Computed mutants of a nanobody against a porin family protein

Target, a porin family protein from Devosia sp.: MRKLLLASALLLSTGYAVQAADLIVMPEEVPVAASGSPSIYVQLLGGAALGLDVDFFEDGFNDESYTMDTGLAAAATLGVMVMDNVAIEGDLYWTDRVFTTEPDYDLSTLSAMVNVKALLPVNEMFTLYGAVGVGYITYSVNPDGDDYGGWGYQLIVGATAEVAENIALVGELRYQRGFGEIPMDGDDFYGIDAPTASALVGLKISF
Starting nanobody, numbered sequentially along the chain: QVQLQESGGGLVQAGGSLRLSCAASGNSAGRFPMGWYRQAPGKEREFVAAILFIGTASYADSVKGRFTISRDNAKNTVYLQMNSLKPEDTAVYYCASGRGRYWGQGTQVTVSS
Nothing here was measured in a laboratory: the structures were predicted, and each effect was called from how a structure prediction model scored the interface.

1. The first mutant carried three swaps in CDR2 of the nanobody: isoleucine 54 to valine, glycine 55 to leucine and threonine 56 to lysine. Ile54 had sat against the target's Phe56, Tyr66, Phe99, Glu102 and Val141, Gly55 had only grazed Tyr105 and Asp144, and Thr56 had rested on Glu102 and Tyr105. By the score the mutant was far inferior to the starting design, which remained the running best. The model gave no trustworthy placement, so no new contacts can be read. Valine is smaller than isoleucine and may fill the greasy patch less well, but the three swaps cannot be separated.

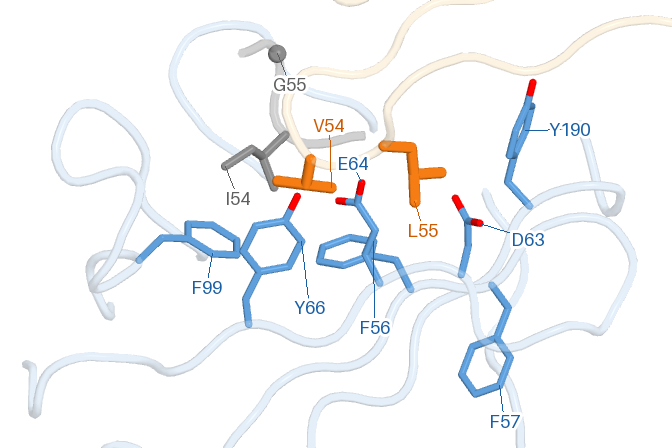
Isoleucine 54 to valine and glycine 55 to leucine near target residues Phe56, Phe57, Asp63, Glu64, Tyr66, Phe99 and Tyr190, with the old side chain gray, the new one orange and the target blue. Each close-up shows one of several predicted models, with close polar atoms joined by dashes; a bond that most other predictions lack is treated as absent in the text.

2. The next mutant joined two CDR1 swaps, serine 28 to arginine and phenylalanine 32 to tyrosine, with arginine 101 to serine in CDR3. Ser28 had hydrogen-bonded through its side chain to the backbone of the target's Gly186, Phe32 had lain against Asp187 and Tyr190, and Arg101 had covered Phe189. The mutant was predicted to bind much more weakly, and the running best stood. Its pose was too uncertain to show what the new residues touched. One likely factor is that serine is much shorter than arginine and could not cover Phe189 in the same way.

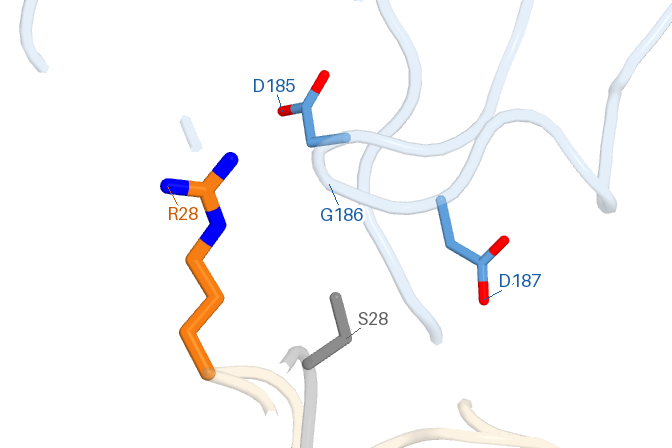
Serine 28 to arginine, with the variant laid onto the earlier design's pose, beside target residues Asp185, Gly186 and Asp187.

3. Two CDR2 positions changed here: phenylalanine 53 to isoleucine and threonine 56 to isoleucine. Phe53 had pressed on the target's Phe56, Glu64 and Tyr190 while its backbone hydrogen-bonded to Glu64; Thr56 had touched Glu102 and Tyr105. The pair was computed to be strongly unfavorable, leaving the starting design in place. The model could not fix the binder reliably on the target. Isoleucine is shorter than phenylalanine, so it may have reached its neighbors at position 53 less fully, though the swap at 56 may share the blame.

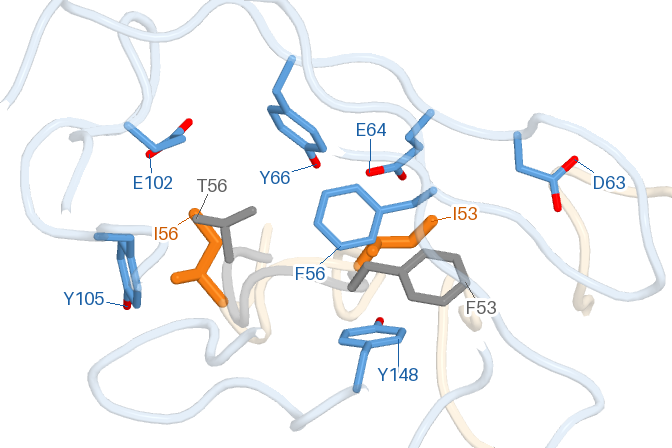
Phenylalanine 53 to isoleucine and threonine 56 to isoleucine near target residues Phe56, Asp63, Glu64, Tyr66, Glu102, Tyr105 and Tyr148.

4. This mutant also stayed in CDR2, with leucine 52 to histidine and phenylalanine 53 to methionine. Leu52 had rested on the target's Glu64, and Phe53 had the contacts described above. The mutant was superior by the score and became the running best. His52 now hydrogen-bonded to Glu64 as well as touching it, while Met53 kept all of its predecessor's contacts, including the backbone hydrogen bond. In CDR3, Arg101 gained a side-chain hydrogen bond to the backbone of Glu58 and a salt bridge with Asp63, and Tyr102 met Asp59. A polar histidine probably suits the acidic Glu64 better than leucine, but the two swaps were not tested apart.

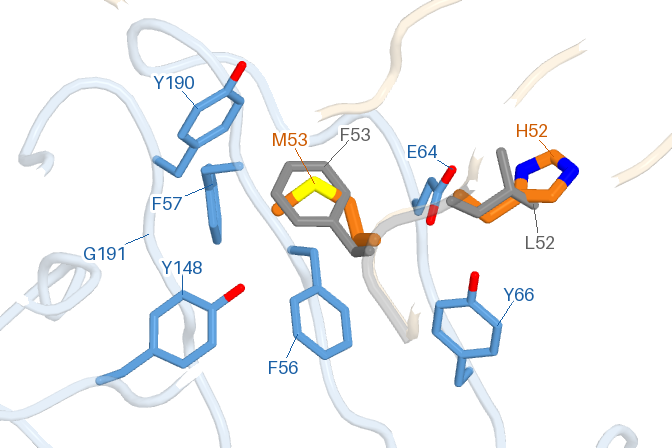
Leucine 52 to histidine and phenylalanine 53 to methionine near target residues Phe56, Phe57, Glu64, Tyr66, Tyr148, Tyr190 and Gly191.

5. Attention moved to CDR3, with serine 97 to glutamate and arginine 99 to glycine. In the running best, Ser97 hydrogen-bonded to the target's Glu58, and the side chain of Arg99 both hydrogen-bonded to the backbone of Asp63 and lay against that residue. This mutant was predicted to bind more weakly and was not carried forward. The binder shifted: Glu97 and the backbone of Gly99 each hydrogen-bonded to Tyr190, and Arg101 moved to Asp187 and Phe189. Contacts from Val2 to Phe189, from Pro33 to Glu58 and from the Gly98 backbone to Glu58 disappeared. Adding an acid and removing a base probably fits poorly beside so many target acids.

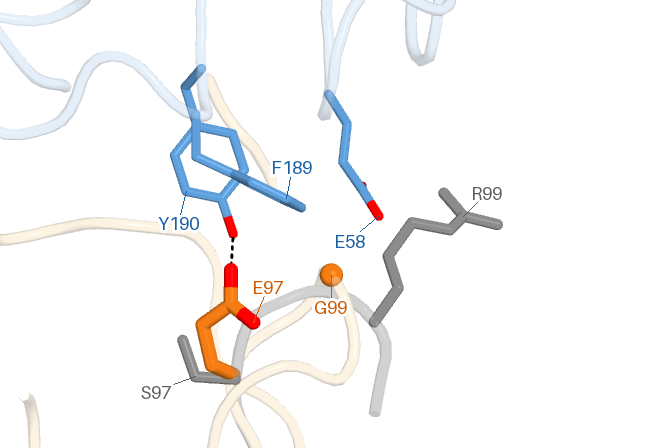
Serine 97 to glutamate and arginine 99 to glycine, with the old binder laid onto the new pose, near target residues Glu58, Phe189 and Tyr190.

6. Three neighbors in CDR1 were altered: glycine 30 to arginine, phenylalanine 32 to tyrosine and proline 33 to valine. Gly30 had made only slight contact with the target's Tyr190. Phe32 had lain on Asp146 and Met184, its backbone hydrogen-bonded to Tyr190, and Pro33 had touched Glu58. The mutant was far inferior by the score, and the running best was kept. No dependable pose emerged, and the earlier contacts do not explain so large a loss.

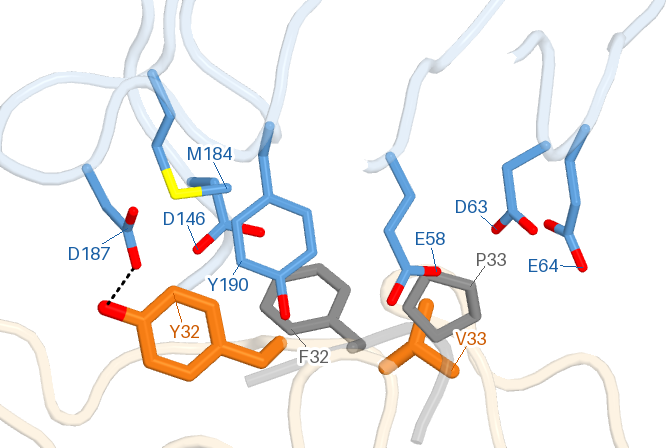
Phenylalanine 32 to tyrosine and proline 33 to valine near target residues Glu58, Asp63, Glu64, Asp146, Met184, Asp187 and Tyr190.

7. Here phenylalanine 32 to glutamate in CDR1 was paired with threonine 56 to arginine in CDR2. Phe32 had its contacts with the target's Asp146, Met184 and Tyr190, and Thr56 sat by Glu102 and Tyr105. The combination was computed to be very unfavorable, so the running best did not change. Its placement was unreliable. A glutamate at 32 would bring negative charge toward Asp146, a plausible source of repulsion, although the share owed to Arg56 is unknown.

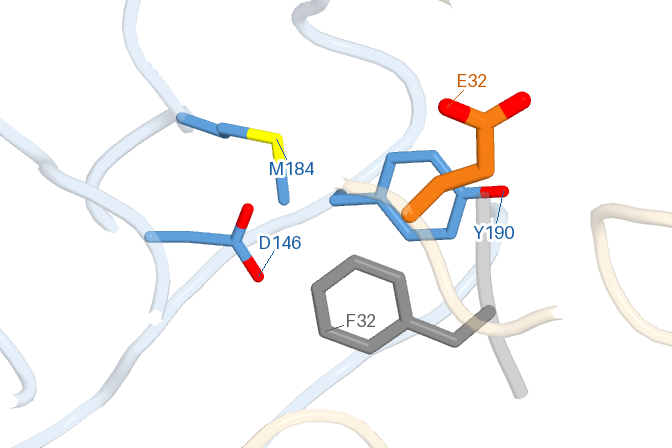
Phenylalanine 32 to glutamate near target residues Asp146, Met184 and Tyr190.

8. Isoleucine 54 to valine returned, now with arginine 101 to tyrosine in CDR3. Ile54 still filled the patch formed by the target's Phe56, Tyr66, Phe99, Glu102 and Val141. Arg101 hydrogen-bonded to the backbone of Glu58, touched Phe61 and formed a salt bridge with Asp63. Predicted binding was much weaker, and the mutant was dropped. The new contacts could not be modelled with confidence. Tyrosine has no positive charge with which to keep the salt bridge, which may account for part of the loss.

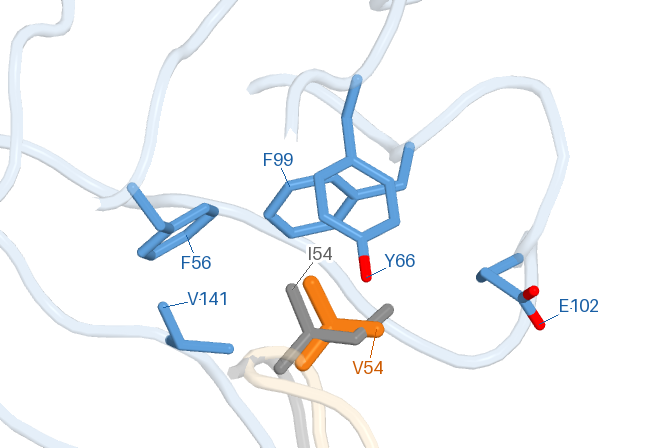
Isoleucine 54 to valine near target residues Phe56, Tyr66, Phe99, Glu102 and Val141.

9. All three swaps fell in CDR1: asparagine 27 to methionine, serine 28 to glycine and proline 33 to lysine. Asn27 had brushed the target's Asp187 and Phe189, Ser28 had brushed Asp187 and Tyr190, and Pro33 had rested on Glu58. By the score this mutant was far inferior, and the running best held. The model found no reliable pose. A lysine near Glu58 looks reasonable on charge alone, so the contacts leave the result unexplained.

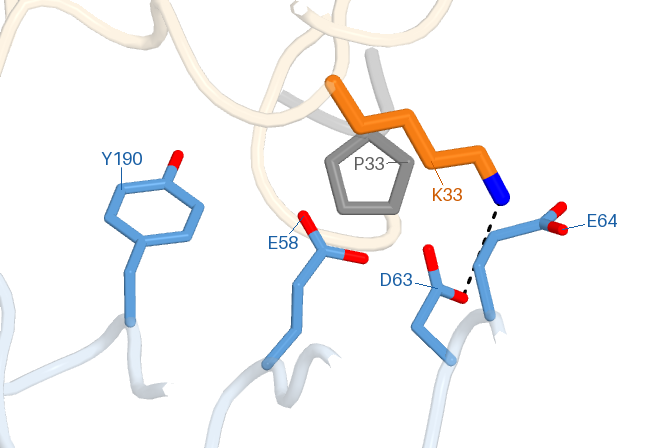
Proline 33 to lysine near target residues Glu58, Asp63, Glu64 and Tyr190.

10. In CDR3, serine 97 to arginine was combined with arginine 101 to leucine. Ser97 had hydrogen-bonded to the target's Glu58, while Arg101 had its links to Glu58, Phe61 and Asp63. The pair was computed to be strongly unfavorable and went no further. Arg97 did gain a salt bridge with Glu58, a hydrogen bond to Tyr190 and contact with Phe189, and Pro33 reached Asp63. Leu101, however, only skimmed Phe61, and Arg99 and Tyr102 lost their contacts with Asp63 and Asp59. Uncharged leucine cannot pair with Asp63, and the new charge at 97 apparently did not compensate.

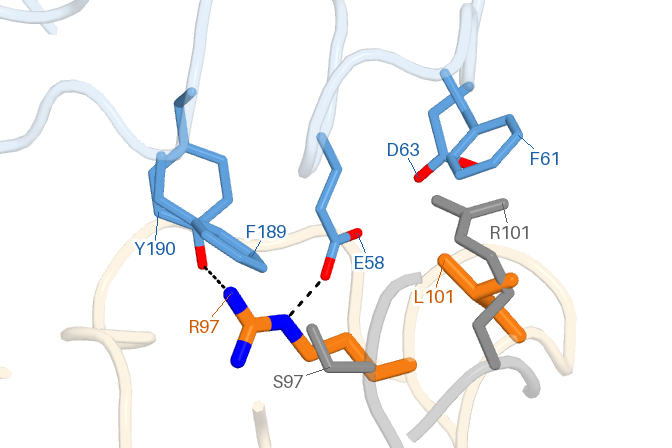
Serine 97 to arginine and arginine 101 to leucine near target residues Glu58, Phe61, Asp63, Phe189 and Tyr190.

11. This mutant spread its swaps over three loops: proline 33 to glutamate in CDR1, glycine 55 to serine in CDR2 and glycine 98 to threonine in CDR3. Pro33 had touched the target's Glu58, Gly55 had skimmed Tyr105, and the Gly98 backbone had hydrogen-bonded to Glu58. The mutant was predicted to bind much more weakly, and the running best remained. Glu33 lay against Glu64 with Asp63 close by, Ser55 made only slight contacts, and Thr98 met Asp63 without the old backbone bond. Arg31 reached Met184 and Phe32 reached Glu58, but Ser97 and Arg101 lost their hydrogen bonds to Glu58, and Tyr102 left Asp59. Repulsion between Glu33 and the two target acids is a likely contributor.

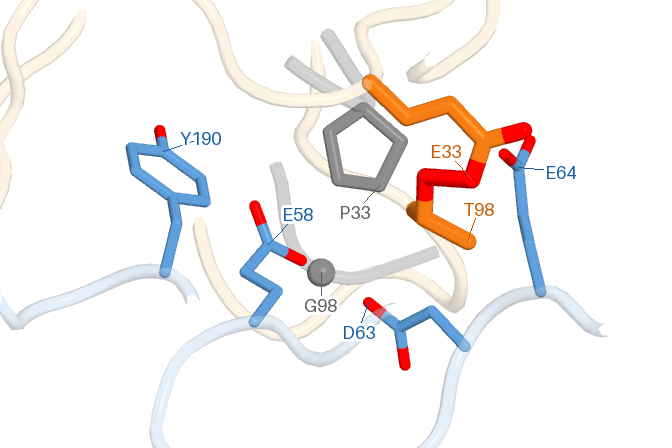
Proline 33 to glutamate and glycine 98 to threonine near target residues Glu58, Asp63, Glu64 and Tyr190.

12. CDR1 then received three larger, greasy residues: asparagine 27 to phenylalanine, serine 28 to leucine and glycine 30 to leucine. The originals had made only light contacts, Asn27 with the target's Asp187 and Phe189, Ser28 with Asp187 and Tyr190, and Gly30 with Tyr190. The outcome was far inferior by the score, with no change to the running best. The predicted placement could not be trusted. Greasy side chains near the charged Asp187 may be poorly matched.

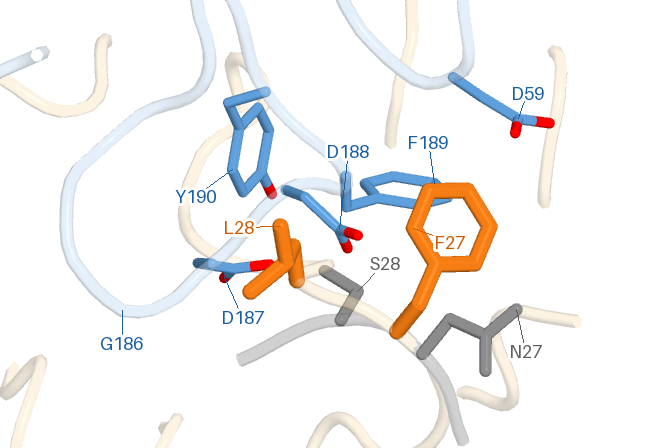
Asparagine 27 to phenylalanine and serine 28 to leucine, with the variant laid onto the earlier design's pose, near target residues Asp59, Gly186, Asp187, Asp188, Phe189 and Tyr190.

13. One swap was made in each loop: alanine 29 to isoleucine, threonine 56 to glutamate and serine 97 to aspartate. The Ala29 backbone had hydrogen-bonded to the target's Asp187, Thr56 had rested on Glu102 and Tyr105, and Ser97 had hydrogen-bonded to Glu58. Computed as highly unfavorable, the mutant was set aside. It had no dependable pose. The two new acids would sit near Glu102 and Glu58, so charge repulsion is a reasonable suspect.

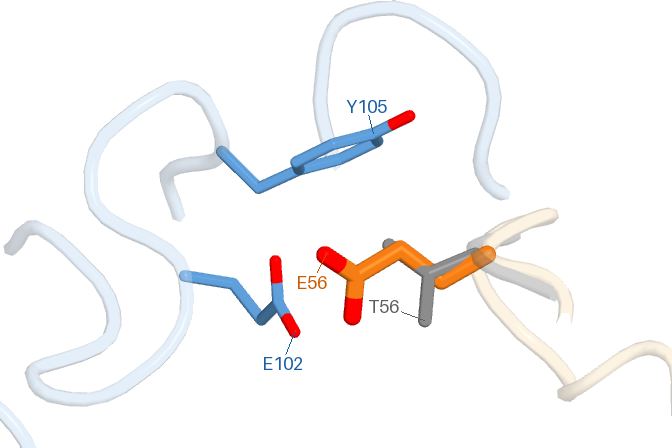
Threonine 56 to glutamate, with the variant laid onto the earlier design's pose, beside target residues Glu102 and Tyr105.

14. This mutant combined phenylalanine 32 to glycine, proline 33 to asparagine and glycine 55 to serine. Phe32 had covered the target's Asp146 and Met184 and hydrogen-bonded to Tyr190 through its backbone; Pro33 had touched Glu58, and Gly55 had skimmed Tyr105. The mutant was predicted to bind more tightly and became the running best. Gly32 made only faint contacts, but Asn33 hydrogen-bonded to Glu64 and lay against it, and Ser55 met Asp144. Asn27 now touched Phe189, Arg31 touched Met184, and the Gly30 backbone hydrogen-bonded to Tyr190. Met53 lost Tyr190, Ser97 its hydrogen bond to Glu58, and Tyr102 its contact with Asp59. Neutral, polar asparagine probably suits Glu64, though no swap was isolated.

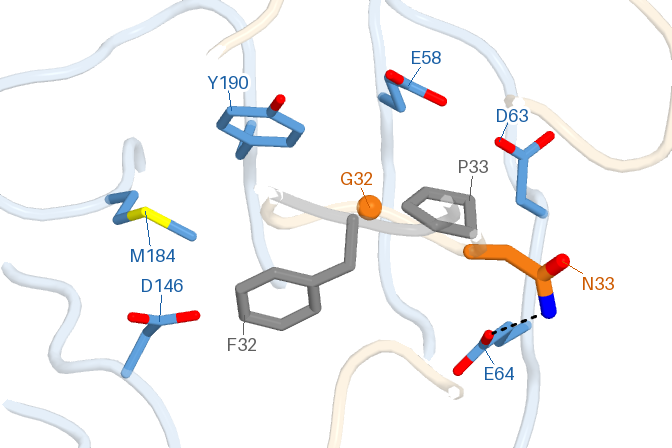
Phenylalanine 32 to glycine and proline 33 to asparagine near target residues Glu58, Asp63, Glu64, Asp146, Met184 and Tyr190.

15. CDR1 changed again, with asparagine 27 to arginine, alanine 29 to tryptophan and arginine 31 to aspartate. In the new running best, Asn27 touched the target's Phe189, and the Ala29 backbone hydrogen-bonded to Tyr190. Arg31 formed a salt bridge with Asp146, lay on Met184 and Tyr190, and hydrogen-bonded to Tyr190 through its backbone. The mutant was far inferior by the score and was not kept. No firm pose was obtained. Aspartate at 31 would replace an attraction to Asp146 with likely repulsion, but the other two swaps may also matter.

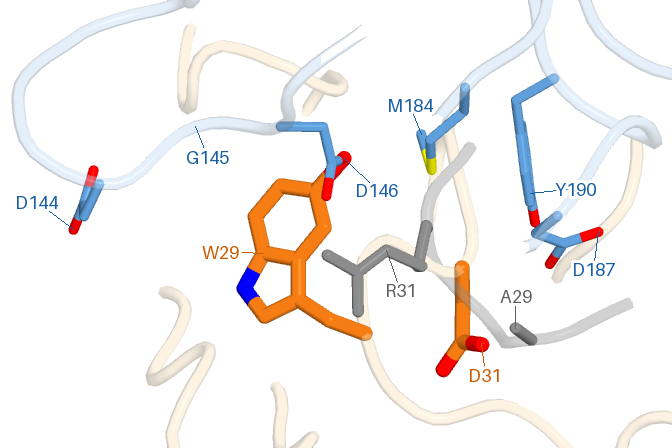
Alanine 29 to tryptophan and arginine 31 to aspartate near target residues Asp144, Gly145, Asp146, Met184, Asp187 and Tyr190.

16. Isoleucine 54 to valine appeared once more, alongside serine 97 to tyrosine and arginine 101 to tyrosine. Ile54 occupied the same greasy patch, and Ser97 only grazed the target's Glu58. Arg101 hydrogen-bonded to the Glu58 backbone, formed salt bridges with Glu58 and Asp63, and touched Phe61. Predicted binding was again much weaker, and the running best was retained. The pose was not reliable enough to read. Losing the positive charge at 101 is a likely part of the cause.

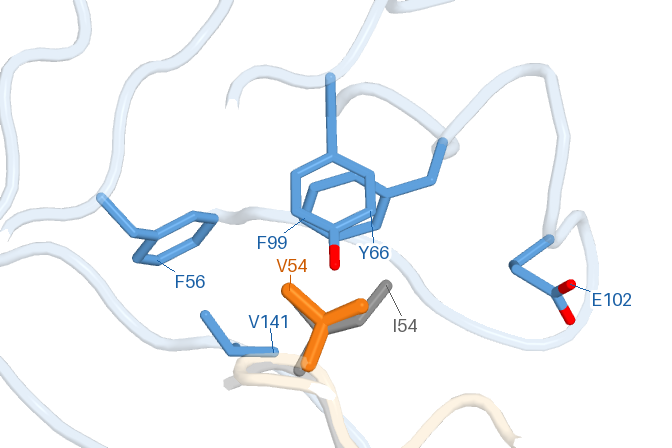
Isoleucine 54 to valine near target residues Phe56, Tyr66, Phe99, Glu102 and Val141.

The overall best was the mutant from paragraph 14, carrying Gly32, Asn33, His52, Met53 and Ser55. It was computed to be far superior to the starting nanobody.
Final nanobody: QVQLQESGGGLVQAGGSLRLSCAASGNSAGRGNMGWYRQAPGKEREFVAAIHMISTASYADSVKGRFTISRDNAKNTVYLQMNSLKPEDTAVYYCASGRGRYWGQGTQVTVSS

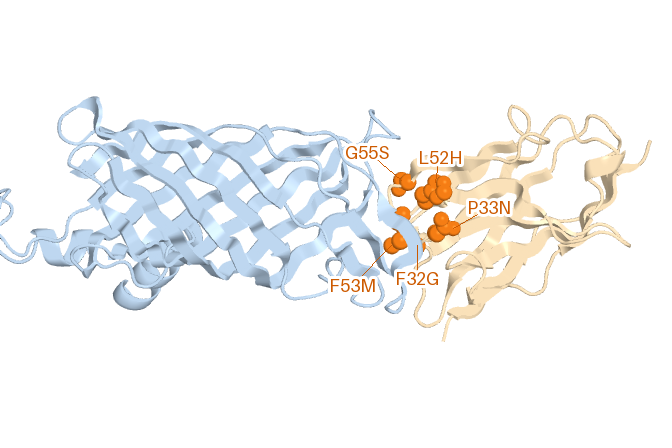
The whole final complex, with the target pale blue, the binder pale orange and the side chains that differ from the start shown as orange spheres.

The predictions favor a binder that answers this target's acidic surface with positive or neutral polar side chains and fills its greasy patch. Arg101 is the clearest charged position: serine, leucine and tyrosine there all came with large losses, always alongside other swaps. Arg99, beside Asp63, and Arg31, beside Asp146, also look worth keeping, each on the evidence of one combined mutant. Facing Glu64, His52 and Asn33 offer hydrogen bonds, and a long, flexible methionine serves at 53. Ile54 fills the patch around Phe56, Tyr66, Phe99 and Val141; valine lost there every time, but never alone.

Acids are best avoided at 31, 32, 33, 56 and 97, where each came with a loss. Positive charge is no cure-all, since lysine at 33 and arginine at 97 also came in losing mutants. Thr56 is best left alone, as lysine, arginine, isoleucine and glutamate all came with large losses. The small residues at 27 to 30 also appear best kept, since none of the replacements tried there helped. Ser55 appeared in both a losing and a winning mutant, so its own value remains open.